# Redesigning a nanobody against TIC 32

The target is short-chain dehydrogenase TIC 32, chloroplastic-like, from rosids.

Target sequence, possibly one domain of the protein: EVTQGIDGTGFTAIVTGASSGIGAETTRVLALRGVHVIMAVRNVDAGRSVKEAILKELPSAKIDVMELDLSSMASVRKFVLDYQSSALPLNLLM

Starting nanobody, numbered sequentially along the chain: QVQLQESGGGLVQSGGSLRLSCAASRNISRFLRMGWYRQAPGNQRELVASIYKSGYTNYVDSVKGRFTISRDIAENTVYLQMNSLNPEDTAVYYCKGLEVTRSGSYHYWGKGTQVTVSS

Folding the sequences together gives this model.
């Protein structure tokens, strides 16, 4: 849950399952607050479609898509390594 | 299969400025993230700054306010503007690209460019 009234500029959130339902809405709300959202999804094409729909409403949103299959330990390890190479602090994991 | 080539390094006095360039052999809009790393002698390579496909930028604390990462998609080039340099910034600077495809993530590194800041 995003705290109301907070300017999210400078924060990064990883949203799992972001290509459908609650994940897509979570992404939209965080992006509206200026949060940099990484959509962690199994189906990257589906994630990009959701991103593009949000950008039509919120053109300045900062959204990136990364592949993550939570049923695969190899995918989880790869995601962590890819993310950690940025040395960015994780502000929110959903 | 992507080549990254850094340029713009050199010797500069403390307090000075340099601009590093990283030319990519392919369209940089395909990268999820590009960034600059540096390695001083005897140290591990460390992140300096990154820029995501979305345009989001991030910096490590030691360079915030002094360094600016930017890109020119038409020129397939990523830049690092380095202002207010001090001797602790002396290192080999490497460009890195992260490309994510349906088949996996690919990490590309440049050869590096030396930056030396004299006191």
């Amino acid at each position: 849950e995003v705290t109301q009234g907070i300017d999210g500029t400078g924060f990064t959130a990883i949203v799992t399952g972001a290509s459908s339902g609650i994940g897509a809405e979570t992404t939209r709300v965080l992006a509206l607050r200026g949060v940099h959202v990484i959509m962690a999804v199994r189906n990257v094409d589906a994630g990009r479609s959701v991103k593009e729909a949000i950008l039509k409403e919120l053109p300045s949103a900062k959204i990136d898509v990364m592949e993550l299959d939570l049923s695969s330990m190899a995918s989880v390890r790869k995601f962590v390594l890819d993310y950690q190479s940025s040395a960015l602090p994780l502000n929110l994991l959903m | 299969q992507v080549q990254l080539q850094e340029s713009g390094g050199g010797l500069v006095q403390s307090g000075g400025s340099l601009r590093l360039s990283c030319a990519a052999s392919r369209n940089i809009s395909r990268f999820l993230r590009m960034g600059w790393y540096r390695q001083a002698p005897g140290n591990q390579r460390e992140l300096v700054a990154s820029i995501y496909k979305s345009g989001y930028t991030n910096y490590v604390d030691s360079v915030k306010g002094r360094f600016t990462i930017s890109r020119d998609i038409a020129e397939n080039t990523v830049y690092l503007q380095m202002n207010s340099l001090n001797p602790e910034d002396t290192a080999v600077y490497y460009c890195k690209g992260l490309e994510v495809t349906r088949s996996g993530s690919y990490h590309y590194w440049g050869k590096g460019t030396q930056v030396t800041v004299s006191s």

Every structure and binding outcome here is a model's prediction rather than a measurement.

## Round 1: G55->E/H107->N

Q: Would you expect G55->E/H107->N to loosen this binder's hold on the target?

A: Yes, the predicted hold loosens. Binder G55 only grazes target K62, and H107 grazes target D82. The variant cannot be placed reliably, and such faint contacts don't explain why. The starting design remains the template, the best design so far and the base for the next substitutions.

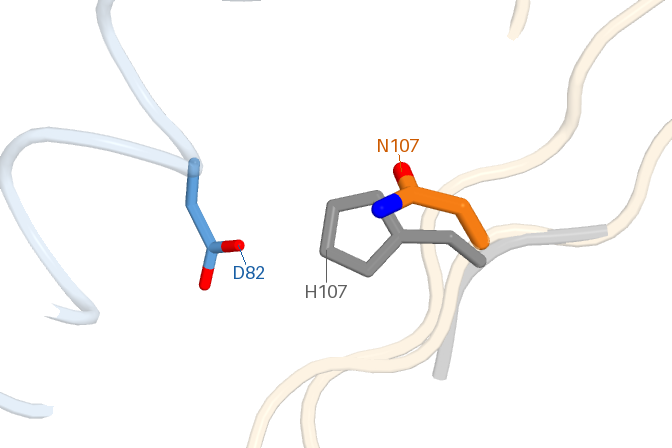
H107->N beside target D82, overlaid on the template's pose, with the old side chain gray, the new one orange and the target blue. Each close-up shows one of several predicted models, with close polar atoms joined by dashes; the text goes by what most predictions agree on, which may be fewer bonds.

## Round 2: K96->R/V100->H/R102->K

Q: What's your verdict on K96->R/V100->H/R102->K: a help, a hindrance, or neither?

A: A large predicted hindrance. In the template's CDR3 loop, R102 forms a salt bridge with target D45, K96 brushes target S85, and V100 has no steady partner. No convincing complex emerges for the variant. Lysine keeps arginine's charge but has less reach, which may matter at 102. The template stays.

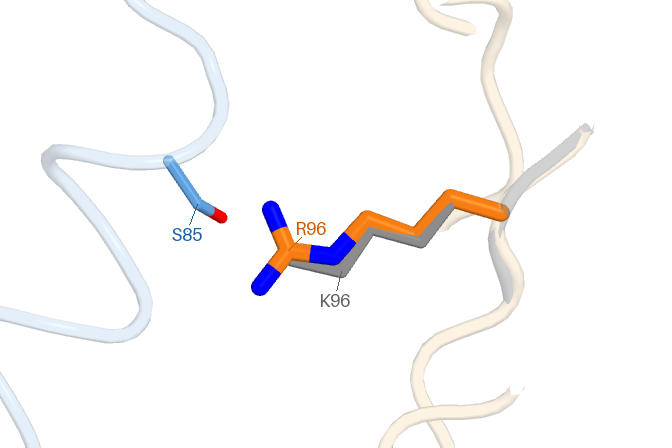
K96->R near target S85, overlaid on the template's pose.

## Round 3: L32->N/N58->S/L98->F

Q: Does L32->N/N58->S/L98->F do anything to binding at all?

A: Yes, it greatly weakens predicted binding, leaving no reliable pose. Binder L32 normally rests against target D64 and M66, N58 meets target L88, and L98 skims target D82. Polar asparagine may be a poor partner for that greasy methionine, though any of the substitutions could be responsible. None is kept.

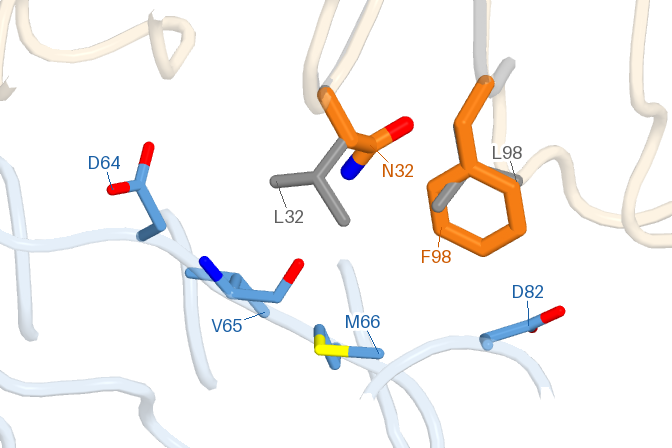
L32->N/L98->F with target D64, M66 and D82, overlaid on the template's pose.

## Round 4: R33->T/Y56->L

Q: Would you expect R33->T/Y56->L to loosen the hold?

A: Yes, it loosens in the model, and the binder's position becomes uncertain. In the template, R33 hydrogen-bonds to target S85 and the D82 backbone and touches S86, while Y56 lies against target H36 and K62. Both replacements are shorter and may fail to reach those partners. The template stays.

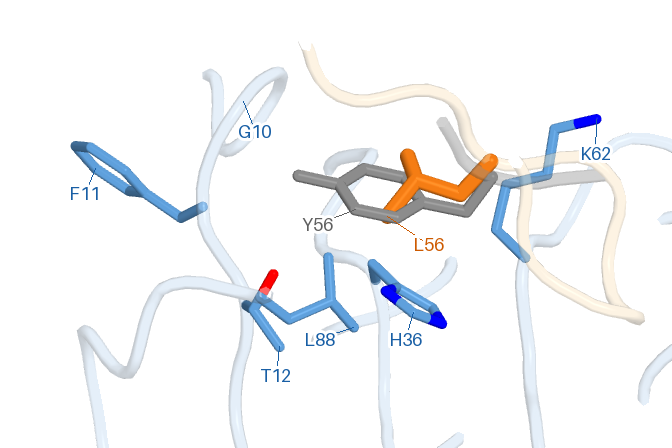
Y56->L among target H36, K62 and L88.

## Round 5: Y52->F/H107->N

Q: Is Y52->F/H107->N a help, a hindrance, or neither?

A: A predicted help. Binder F52 keeps tyrosine's contacts with target H36, D64 and L88, so the hydroxyl seems dispensable on this partly nonpolar patch. N107 makes no steady contact. Elsewhere, binder V100 gains target D82 and L32 loses target D64. Neither substitution can take sole credit, and both enter the template.

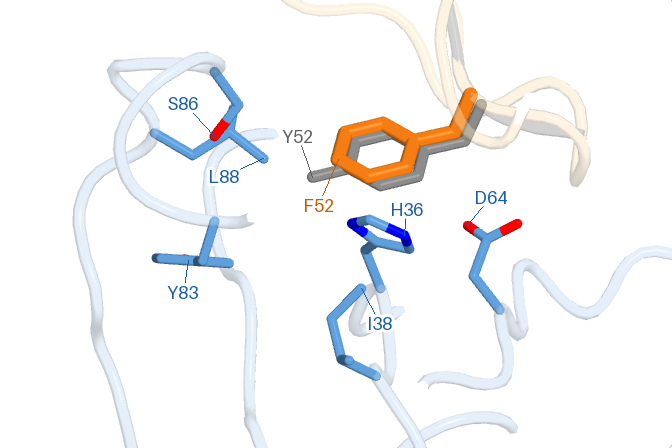
Y52->F among target H36, I38, D64 and L88.

## Round 6: R33->F

Q: Does R33->F do anything to binding?

A: Yes, it strengthens predicted binding. This CDR1 position trades a hydrogen bond to target S85 for packing against it, and still touches S86, although binder V100 loses target D82. A ring may cover the end of this helix without the cost of pulling water from a charged group. F33 is carried forward.

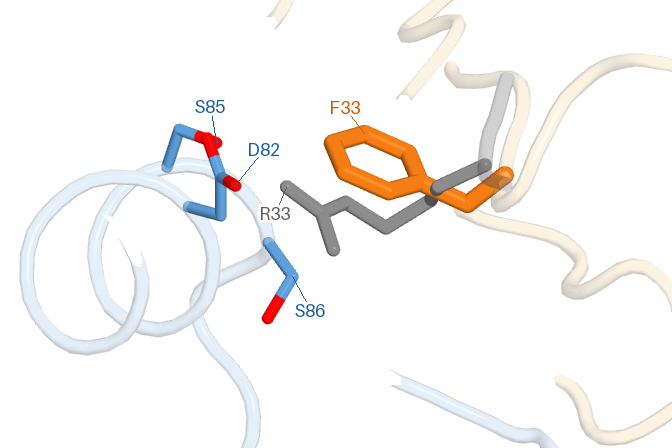
R33->F beside target D82, S85 and S86.

## Round 7: S54->G/Y56->I/K96->G/L98->F

Q: Would you expect S54->G/Y56->I/K96->G/L98->F to loosen the binder's grip?

A: Yes, the predicted grip loosens sharply, with no dependable pose. Binder S54 sits against target K62 and I63 and hydrogen-bonds to D64 through both backbone and side chain. Glycine removes its hydroxyl, while I56 removes the ring covering target H36, K62 and L88. Those losses are plausible causes, though binder 96 and 98, near target S85 and D82, also change. Nothing is kept.

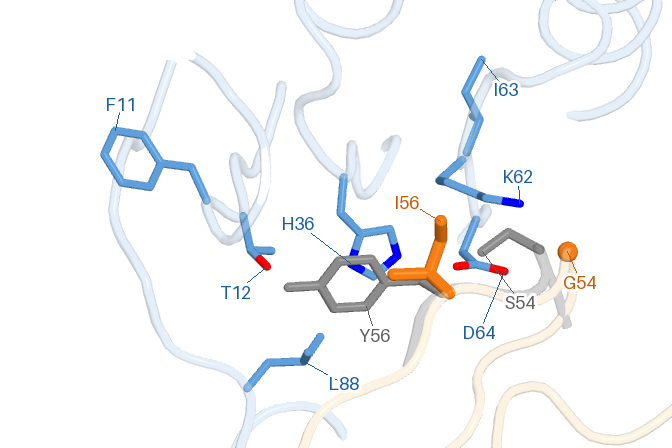
S54->G/Y56->I with target H36, K62, I63 and D64, overlaid on the template's pose.

## Round 8: G55->R/L98->N

Q: Your verdict on G55->R/L98->N: help, hindrance, or neither?

A: A predicted hindrance. Like glycine, R55 only grazes target K62, and N98 gives up leucine's packing on target D82. The binder gains polar links to target D45, S85 and S86 but loses other contacts with K78, S85 and L88. The exchange apparently doesn't pay, so the template stays.

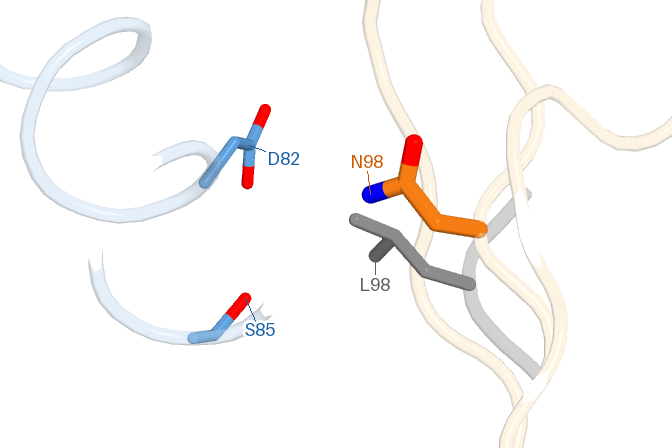
L98->N near target D82 and S85.

## Round 9: S50->F/K53->E

Q: Does S50->F/K53->E affect binding at all?

A: Yes, it strengthens it in the model. Where binder S50 skimmed target S86, F50 rests on target L88. Binder F33 shifts from target S85 to A87 and L98 gains target S85 and S86, though Y37 and Y56 each give up a contact. E53 lands near the like-charged target D64, so the new packing may be outweighing some repulsion. Both substitutions are kept.

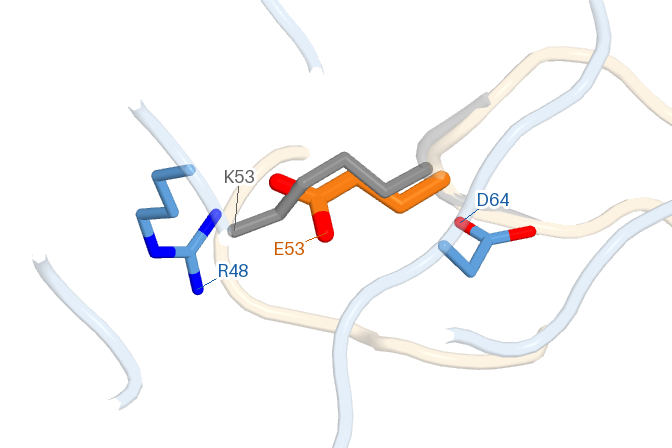
K53->E near target R48 and D64.

## Round 10: F52->L/G55->E

Q: Would you expect F52->L/G55->E to loosen the hold?

A: Yes, the predicted hold is far looser, and the binder finds no clear position. F52 spans target H36, D64, S86 and L88, a patch leucine may cover less well. Binder G55 hardly meets target K62, but it has now been replaced in three losing variants, so CDR2 may need its backbone freedom. The template stays.

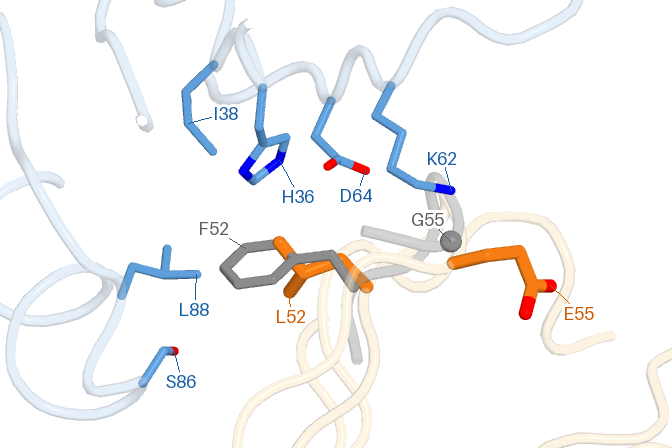
F52->L/G55->E with target H36, K62, D64 and L88.

## Round 11: F33->H/E53->R/V100->T

Q: How would you judge F33->H/E53->R/V100->T: help, hindrance, or neither?

A: A hindrance, the model predicts. H33 keeps target S86 but loses A87. R53 exchanges one like-charged neighbor, target D64, for another, target R48, so reversing the charge may simply move the repulsion. T100 touches target D82 as valine did, while binder L98 slides from target S85 and S86 to D82. None is kept.

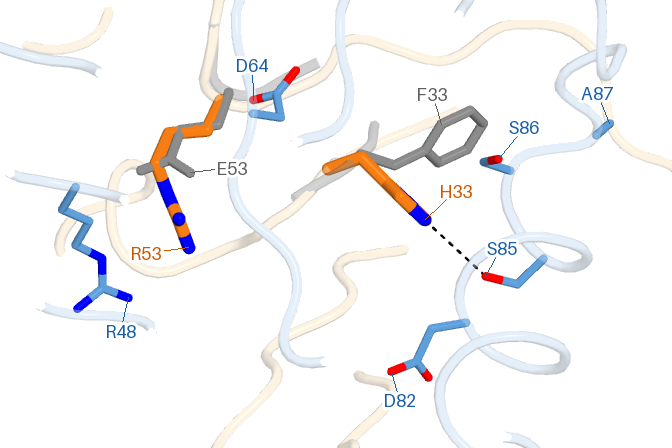
F33->H/E53->R with target R48, D64, S86 and A87.

## Round 12: S54->N/N107->L

Q: Does S54->N/N107->L do anything to binding?

A: Yes, it weakens predicted binding severely, and no trustworthy complex forms. Binder N107 only brushes target S85, whereas S54 fits against the target's K62 to D64 strand. That makes 54 the likelier culprit: asparagine can hydrogen-bond too, but may be too bulky here. The template stays.

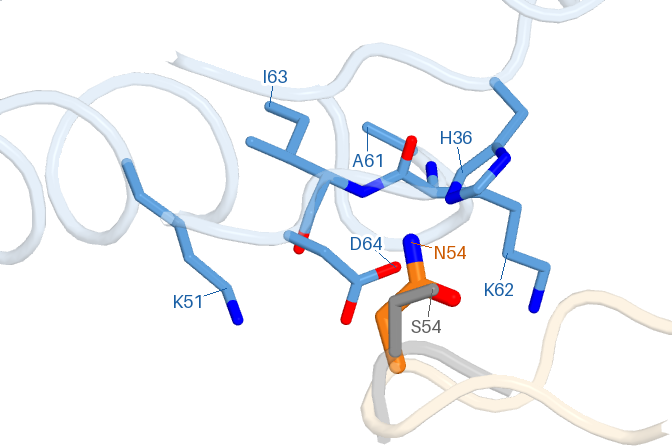
S54->N beside target K62, I63 and D64, overlaid on the template's pose.

## Round 13: F33->S/F50->S/E53->G/G104->D

Q: Would you expect F33->S/F50->S/E53->G/G104->D to loosen the hold?

A: No, the predicted hold tightens. The serines surrender the rings' packing on target S86, A87 and L88. However, G53 replaces a like-charge encounter with a backbone hydrogen bond to target D64, and D104 bonds through its backbone to target K78. Binder Y56 also regains target L88, and R102 meets target E67. These gains seem to outweigh the lost packing, and all four substitutions join the template.

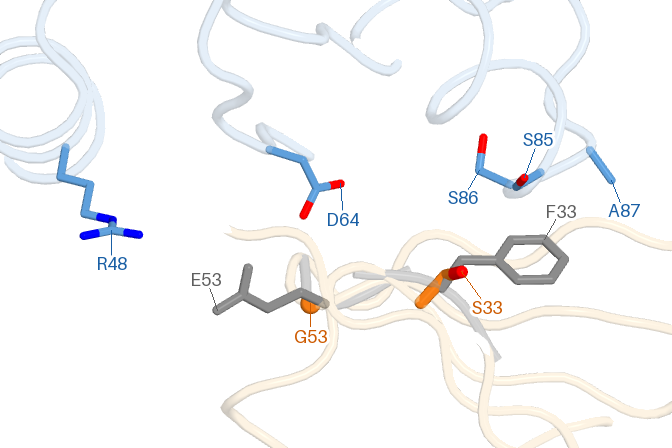
F33->S/E53->G with target R48, D64, S86 and A87.

## Round 14: S54->I/L98->K/D104->E/S105->F

Q: Is S54->I/L98->K/D104->E/S105->F a help, a hindrance, or neither?

A: A major predicted hindrance, with the pose unresolved. Binder S54 and S105 lose the hydroxyls that bond to target D64 and D82, a likely cost. K98 adds charge where leucine lay against target S85 and S86, and E104 lengthens the residue bonded to target K78. The template stays.

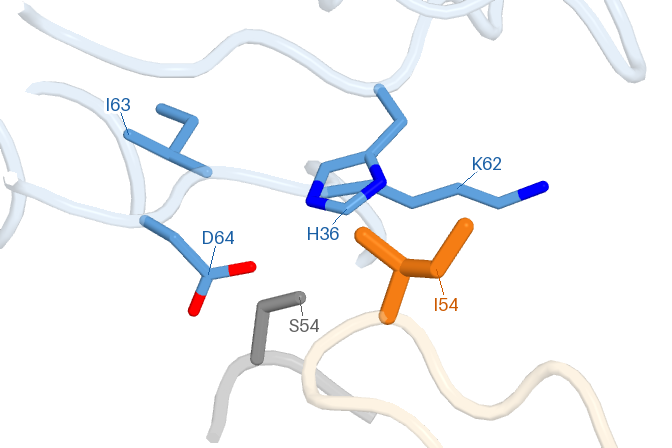
S54->I beside target H36, K62, I63 and D64.

## Round 15: F52->M/G53->Q/D104->S

Q: Does F52->M/G53->Q/D104->S change binding at all?

A: Yes, predicted binding strengthens. M52 keeps target S86 and L88 and exchanges H36 for D64, while binder S33 settles against target S86. Q53 and S104 lose the backbone bonds to target D64 and K78. Flexible methionine may fit better, but the contacts don't clearly explain the gain. All three are carried forward.

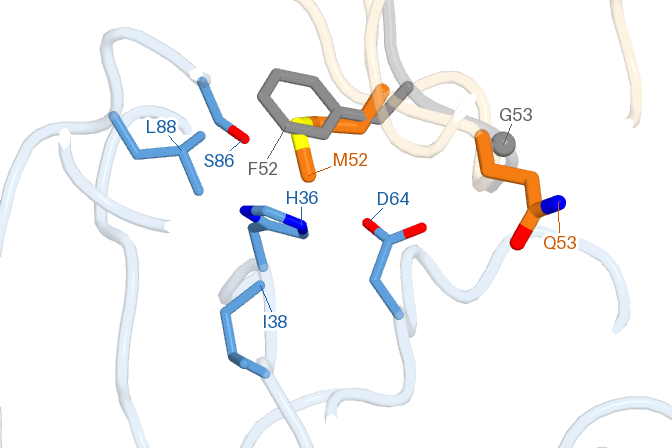
F52->M/G53->Q among target H36, D64, S86 and L88.

## Round 16: M52->Y/Q53->K/S104->G/N107->H

Q: Would you expect M52->Y/Q53->K/S104->G/N107->H to loosen the grip?

A: Yes, the modelled grip is far looser with these starting residues restored. Y52 adds hydrogen bonds to the target backbone at S86 and A87 but leaves D64, and binder S33 loses target S86. The other three positions barely reach the target before or after. Accommodating the hydroxyl may disturb nearby packing, though that hardly explains so large a drop. The template stays.

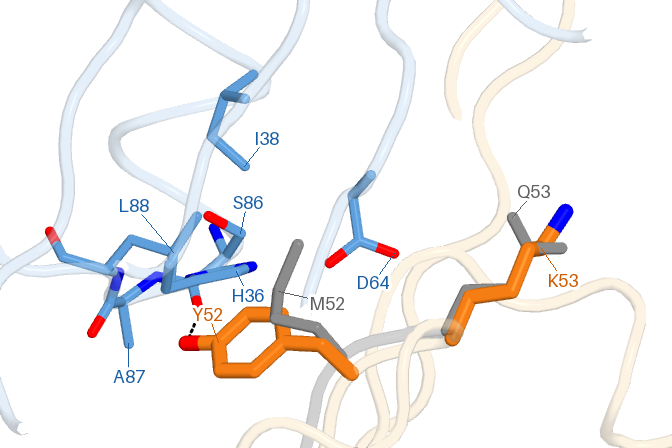
M52->Y/Q53->K with target D64, S86, A87 and L88.

## Round 17: S33->A/M52->N

Q: Your verdict on S33->A/M52->N: help, hindrance, or neither?

A: A predicted hindrance. A33 touches target S86 just as serine did. N52 still meets target D64 and L88 and adds a hydrogen bond to D64, but no longer reaches S86. This suggests that nonpolar coverage matters more at 52 than an extra polar bond. Neither is kept.

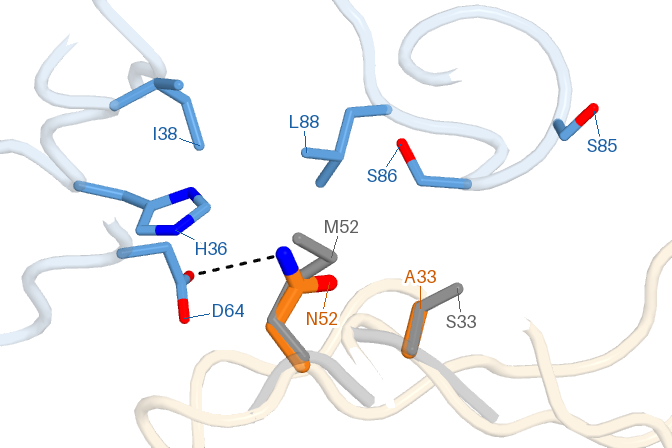
S33->A/M52->N with target D64, S86 and L88.

## Round 18: N58->W/S104->M

Q: Does N58->W/S104->M do anything to binding?

A: Yes, it weakens predicted binding. W58 leans on target P89 but gives up asparagine's hydrogen bond to the target A87 backbone. Binder 104 only grazes target K78 either way, so the lost bond is the likelier cause. The template stays.

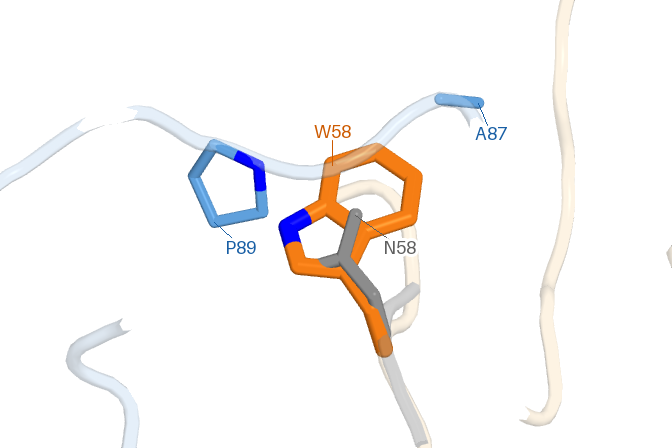
N58->W beside target A87 and P89.

## The final design

The best design comes from round 15 and is predicted to bind far better than the start, with a confidently modelled interface. Its net substitutions are R33->S/Y52->M/K53->Q/G104->S/H107->N.

Final sequence: QVQLQESGGGLVQSGGSLRLSCAASRNISRFLSMGWYRQAPGNQRELVASIMQSGYTNYVDSVKGRFTISRDIAENTVYLQMNSLNPEDTAVYYCKGLEVTRSSSYNYWGKGTQVTVSS

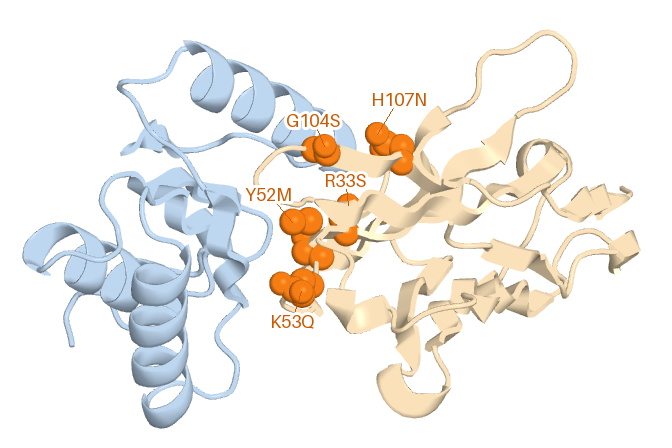
The final complex, with the target pale blue, the binder pale orange and side chains that differ from the start as orange spheres.

## What this target wants from a binder

Most substitutions were tested in groups, so these preferences are inferences.

Along the target's strands, the predictions favor a small hydrogen-bonding serine at binder 54, paired with target D64. They also favor aromatic Y56 over target H36, K62 and L88, and nonpolar L32 against target M66. At binder 52, methionine or phenylalanine covers the surface around target S86 and L88, while variants with tyrosine, leucine or asparagine fare worse.

Along the target's helix and following loop, the predictions favor aliphatic packing from binder L47, L98 and V100. Hydrogen bonds link binder N58, K96, T101 and S105 to target A87, S85, K78 and D82, respectively, and binder R102 forms a salt bridge with target E67 on the nearby strand. Binder 33 accepts phenylalanine or serine, depending on its company.

The predictions lean toward an uncharged residue at binder 53, which lies near both target R48 and D64. They argue against replacing binder S54, G55, Y56, N58 or L98, and against sacrificing packing at 52 for an extra hydrogen bond.